The target is a four helix bundle protein from Flavobacteriaceae.

Target sequence: MADFKTELKERMFQFAVDCGKLCNQFLEQRKYYTYCNQLIRSSASVGANYRAACRTKSDKDFINKLKIVEEEADESMYWIKILMAFTDEESENLKRLHTEANELLSITIASITTMRKRIDNK

Starting binder: MTKEEFAAALYEYVESGGYSEKVLKRVKNPETLSELYDAYENHPNGSFHTLLSAVLMRDDYDDD

Folding the sequences together gives this model.
Amino acid sequence: MADFKTELKERMFQFAVDCGKLCNQFLEQRKYYTYCNQLIRSSASVGANYRAACRTKSDKDFINKLKIVEEEADESMYWIKILMAFTDEESENLKRLHTEANELLSITIASITTMRKRIDNK
Amino acid sequence: MTKEEFAAALYEYVESGGYSEKVLKRVKNPETLSELYDAYENHPNGSFHTLLSAVLMRDDYDDD
């Protein structure tokens, strides 16, 4: 792989696409409508805010954007968990996306900690 | 594990994992290694890929 910035942009994009495709399977049923629409929004926002973070010029601004990425990844994980509680349909895809949201969240939290230490050490 | 043991395991992971020479050179930088070790101490169950992603996600290799 060329670099971790490019890899994460692609990974977060694919996460949003996968969440959207999963939600298409459920949107015909009114009981899933709110959870799916929330997941579609939050999962797309993960990558959008990371891309915005990559355009920042200061470490402080980068951290502020990553906090939004953290919030959106955590929120996405929650909506996926709700879907998993309502149905056994697509259970392998739901589990995979829940795990992916958790991995994106973990990477984001660890990066925020690392970037804060960079600021404190400069 | 000690920082030296961590570094050895990390270098082996990067060397065997199909990463570029730029990544290997980057992780051997003493400041970068220290950040990775600190991240490991804070997230000891995190994979090497997770730690590398967290520490290097802002880097732009085209500007190096």

All structures and binding outcomes here are computed predictions, not measurements.

## Mutant 1: H43F

Binder His43, in a loop, rests against target Ala110. Should the binder carry H43F, its predicted affinity will rise. Phenylalanine keeps Ala110 and adds target Ile109 and Thr113, probably because a larger, nonpolar ring covers this mostly hydrophobic patch better. This mutant becomes the current lead.

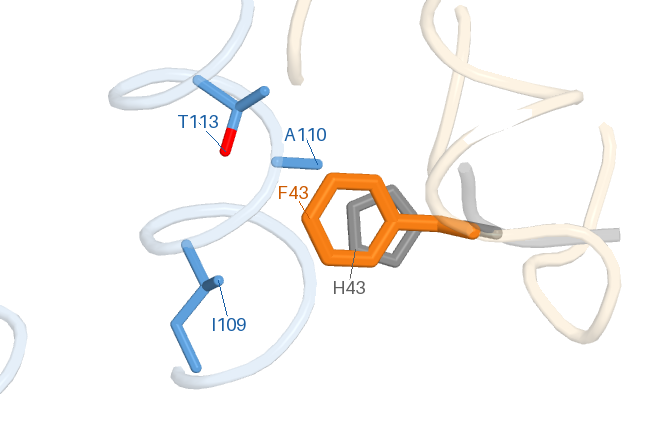
H43F beside target Ile109, Ala110 and Thr113, with the old side chain gray, the new one orange and target residues blue. Each close-up shows one of several predicted models, with close polar atoms joined by dashes; the text follows the consensus of the predictions, so the two can differ.

## Mutant 2: S53F

Ser53, in the binder's fourth helix, touches target Ile107. In terms of predicted binding, S53F is a large step backward from the current lead. The ring adds target Phe4, Glu7 and Leu8, while binder His49 loses Phe4. The contacts hardly explain the drop, though the ring may crowd its present neighbors.

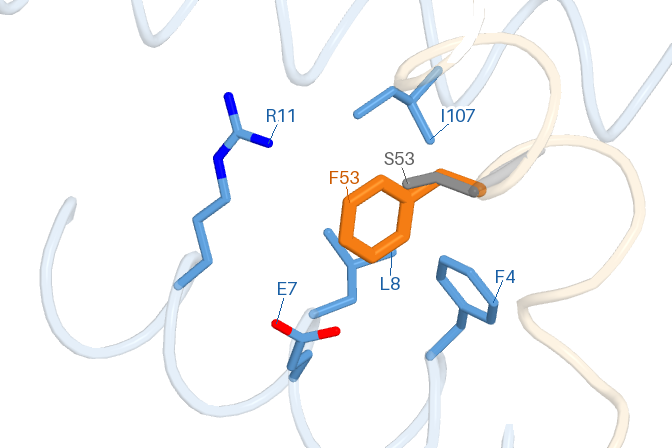
S53F with target Phe4, Glu7, Leu8, Arg11 and Ile107.

## Mutant 3: L56T

Binder Leu56, in the same helix, lies against target Phe4. On this prediction, L56T would make binding much weaker. The mutant cannot be placed reliably on the target, so its contacts are unknown. Shorter, polar threonine is plausibly a poor partner for an aromatic ring.

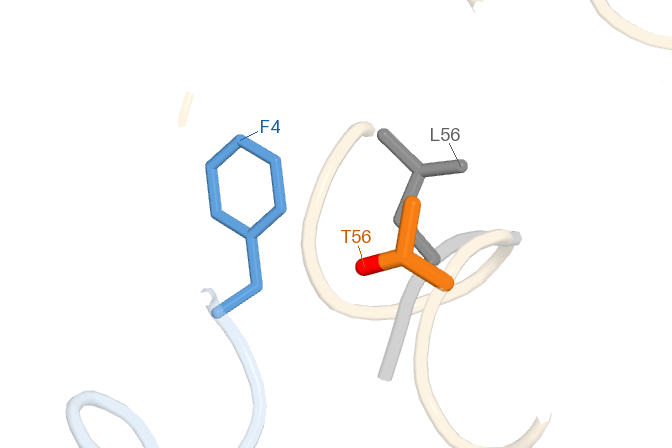
L56T near target Phe4.

## Mutant 4: R26E/M57A

Binder Arg26, in the second helix, has no lasting target contact. Met57, in the fourth, reaches target Leu8, Tyr50, Phe62, Leu66, Ile107 and Ser111. With R26E/M57A, affinity is expected to fall sharply. Glu26 finds no steady partner, and Ala57 touches only target Phe4. Losing methionine's reach is a likely cause, but the charge reversal could contribute.

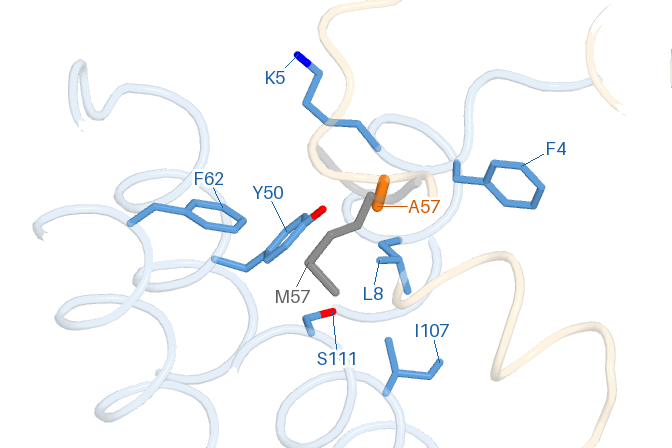
M57A with target Phe4, Leu8, Tyr50, Phe62 and Ile107.

## Mutant 5: F43Q

Binder Phe43 covers target Ile109, Ala110 and Thr113. For predicted binding, F43Q is a step back from the current lead. Glutamine trades that patch for a hydrogen bond to the backbone of target Ser106, which apparently does not repay the lost nonpolar contact.

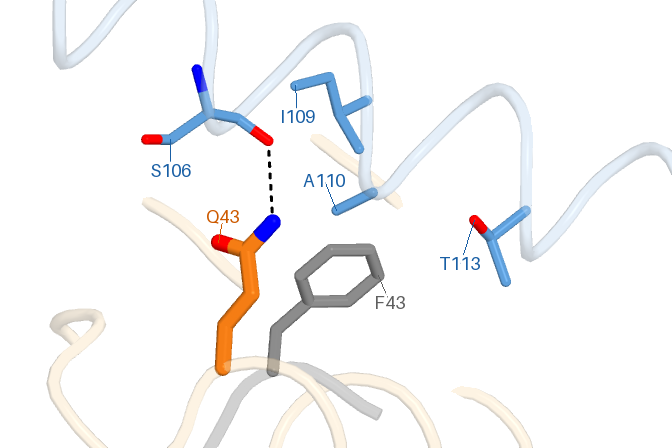
F43Q with target Ser106, Ile109, Ala110 and Thr113.

## Mutant 6: A54V

Binder Ala54, in the fourth helix, nestles against target Ala110 and Ser111, and its backbone hydrogen-bonds to Ser111. As modelled, A54V would weaken binding greatly. Valine keeps that bond, but its packing shifts from Ser111 to Ile107, and binder Phe43 loses target Ile109. The space seems too tight for a branched side chain.

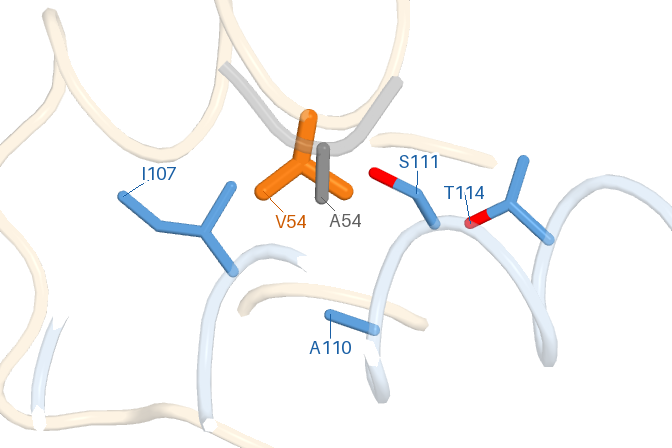
A54V with target Ile107, Ala110, Ser111 and Thr114.

## Mutant 7: M57V

Binder Met57 extends among target Leu8, Tyr50, Phe62 and their neighbors. Should the binder carry M57V, its computed affinity will fall steeply. Valine retains only Phe62. This lead appears to rely on methionine's length and flexibility, which hydrophobicity alone cannot replace.

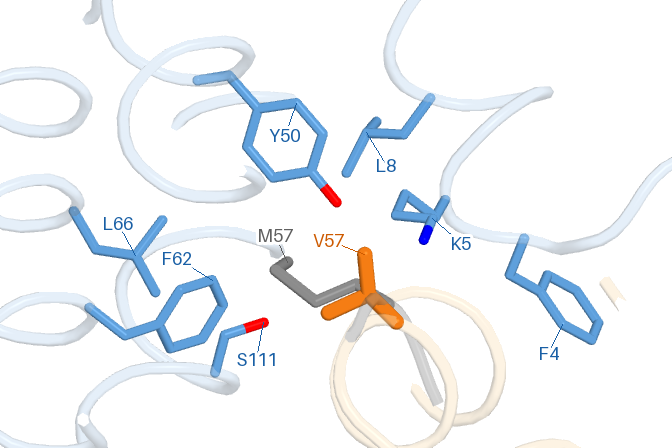
M57V with target Leu8, Tyr50, Phe62 and Leu66.

## Mutant 8: R58V

Binder Arg58, in the fourth helix, forms a salt bridge with target Asp59, hydrogen-bonds to the Ser58 backbone and touches Phe62. In terms of predicted binding, R58V improves on the current lead. Valine sits instead against target Ser111, Thr114, Met115 and Arg118. Compact packing there may be worth more than polar bonds to a loop. R58V is carried forward.

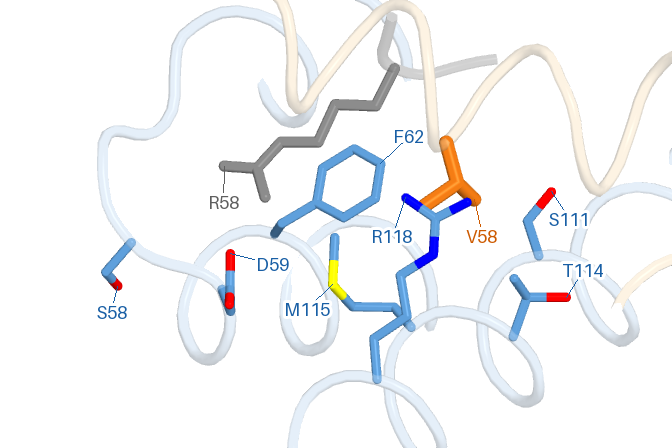
R58V with target Ser58, Asp59, Ser111, Thr114, Met115 and Arg118.

## Mutant 9: H49K/M57S

Binder His49, in the fourth helix, hydrogen-bonds to target Glu7, and Met57 now touches target Phe4, Lys5, Leu8, Tyr50 and Phe62. On this prediction, H49K/M57S would make binding far weaker. Lys49 forms a salt bridge with Glu7, but Ser57 keeps only Phe4 and Lys5, and binder Val58 loses target Thr114 and Arg118. Lost packing may outweigh the charge pair, although neither mutation is isolated.

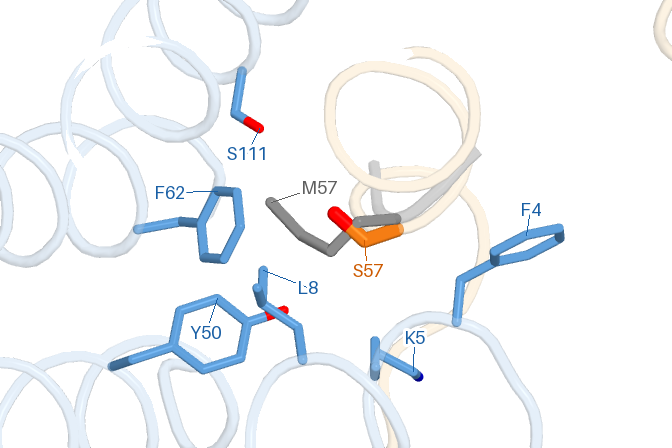
M57S with target Phe4, Lys5, Leu8, Tyr50 and Phe62.

## Mutant 10: T50V/S53F

Binder Thr50 hydrogen-bonds to target Glu103 and, like Ser53 a helical turn away, touches target Ile107. If the binder carries T50V/S53F, its affinity is predicted to rise. Val50 meets target Ser106 and Ile107, while Phe53 spans Phe4, Glu7, Leu8 and Ile107. The ring had these same partners in mutant 2, so its value seems to depend on context, perhaps Val50, Val58 or both. Both mutations join the current lead.

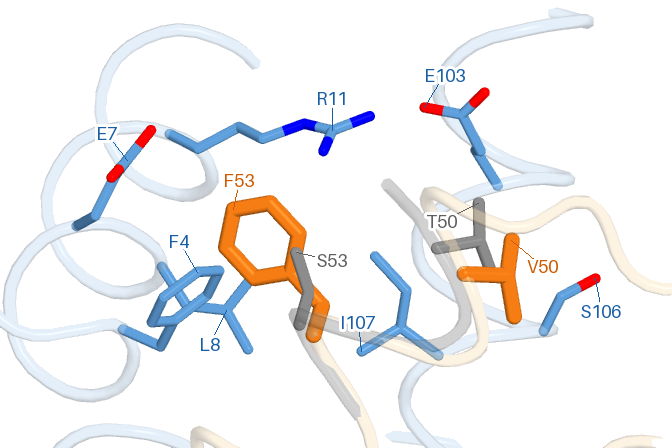
T50V/S53F with target Phe4, Glu7, Leu8, Glu103, Ser106 and Ile107.

## Mutant 11: D38Q

Binder Asp38, in the third helix, only grazes target Lys117. For predicted binding, D38Q is neither a gain nor a loss. Glutamine lies against Lys117, possibly offsetting the loss of a weak charge attraction. The current lead keeps Asp38.

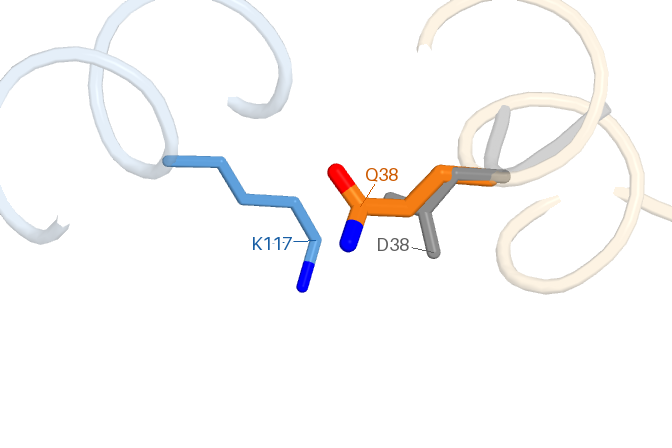
D38Q beside target Lys117.

## Mutant 12: G46F/M57S/D62A

Gly46, in a binder loop, has no steady target partner, whereas Met57 still reaches target Phe4, Lys5, Leu8, Tyr50 and Phe62. Binder Asp62 pairs with target Arg118 but lies near the like-charged Asp59. As modelled, G46F/M57S/D62A would strengthen binding.

Phe46 covers target Ser106 and Ala110, Ser57 touches only Phe4, and the Ala62 backbone hydrogen-bonds to target Lys5. New packing and relief of repulsion may both help, and Phe53 might now cover for methionine at target Leu8. No single mutation can take the credit, and all three are kept.

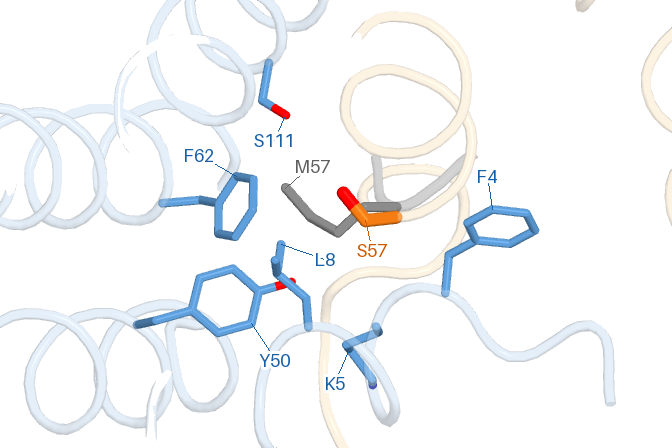
M57S with target Phe4, Lys5, Leu8, Tyr50 and Phe62.

## Mutant 13: F43I

Binder Phe43 still spans target Ile109, Ala110 and Thr113. Should the binder carry F43I, its predicted affinity will drop sharply. Isoleucine holds only Ala110. Together with the histidine and glutamine results, this suggests that the site needs both the breadth and the nonpolar face of phenylalanine.

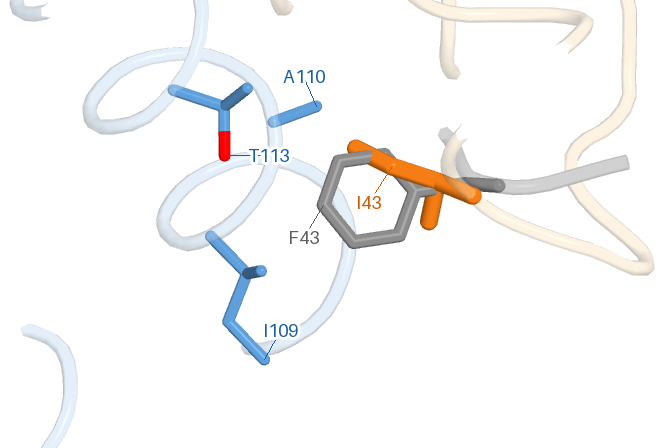
F43I with target Ile109, Ala110 and Thr113.

## Mutant 14: S57W

Binder Ser57 touches only target Phe4. In terms of computed binding, S57W is a major setback from the current lead. Tryptophan gains no new partner, and binder Tyr19 and Val23 both lose Phe4. The rigid ring probably cannot reach in as methionine did and displaces its neighbors instead.

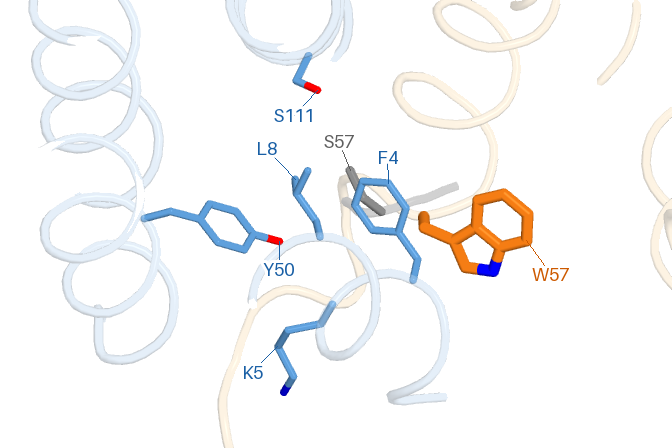
S57W with target Phe4, Lys5, Leu8, Tyr50 and Ser111.

## Mutant 15: N42D

Asn42, in the binder's third helix, brushes target Thr113 and Lys117. On this prediction, N42D would make binding stronger. Aspartate forms a salt bridge with Lys117, and binder His49 and Val50 gain contact with target Glu103. The likely benefit is a complementary charge added with almost no change in size. This mutant becomes the current lead.

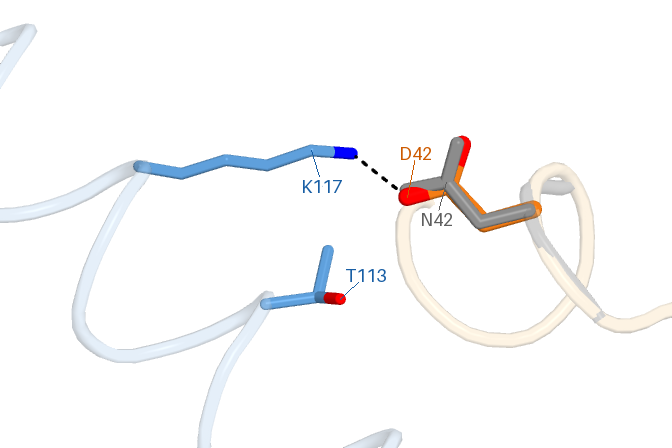
N42D with target Thr113 and Lys117.

## Mutant 16: Y61F

Binder Tyr61, late in the fourth helix, lies against target Cys54, Phe62 and Met115 and hydrogen-bonds to Thr56 and the Ser58 backbone. With Y61F, affinity is expected to fall. Phenylalanine loses these partners and only skims target Asp3 and Lys5. Tyrosine's hydroxyl probably holds the ring in place, and the current lead keeps it.

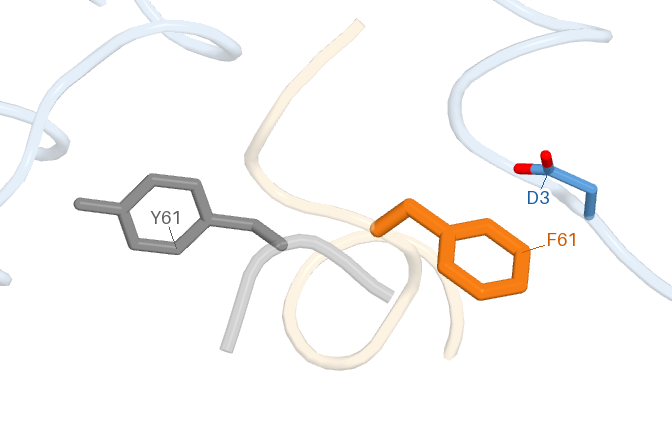
Y61F near target Asp3, with the old binder laid onto the new pose.

## What the target wants

The best design is mutant 15, which carries N42D/H43F/G46F/T50V/S53F/M57S/R58V/D62A. It has a confidently modelled interface and is predicted to bind far better than the starting binder.

Final binder: MTKEEFAAALYEYVESGGYSEKVLKRVKNPETLSELYDAYEDFPNFSFHVLLFAVLSVDDYADD

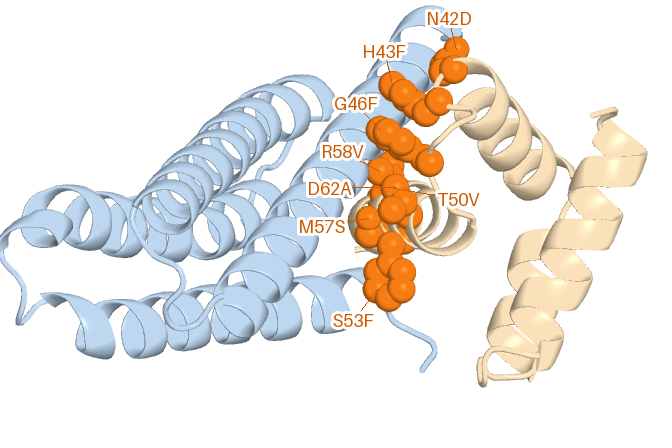
The whole final complex, with the target pale blue, the binder pale orange and side chains that differ from the start as orange spheres.

The predictions favor nonpolar cover over two areas. Target Phe4 is surrounded by binder Tyr19, Val23, Leu52, Phe53 and Leu56. The target helix from Ser106 to Met115 takes phenylalanine at binder position 43, a small alanine at 54 and a compact valine at 58. Binder Phe46, Val50 and Phe53 also cover this helix, but were favored only in combinations.

Among polar contacts, the predictions favor aspartate at binder position 42, facing target Lys117, and tyrosine at 61, bonding to the target loop around Thr56.

They disfavor glutamine or isoleucine at binder position 43, valine at 54, threonine at 56, valine or tryptophan at 57, and phenylalanine at 61. Positions 53 and 57 need judging with their neighbors: Phe53 and Ser57 each appear in one mutant predicted to bind much more weakly and in another predicted to bind more strongly.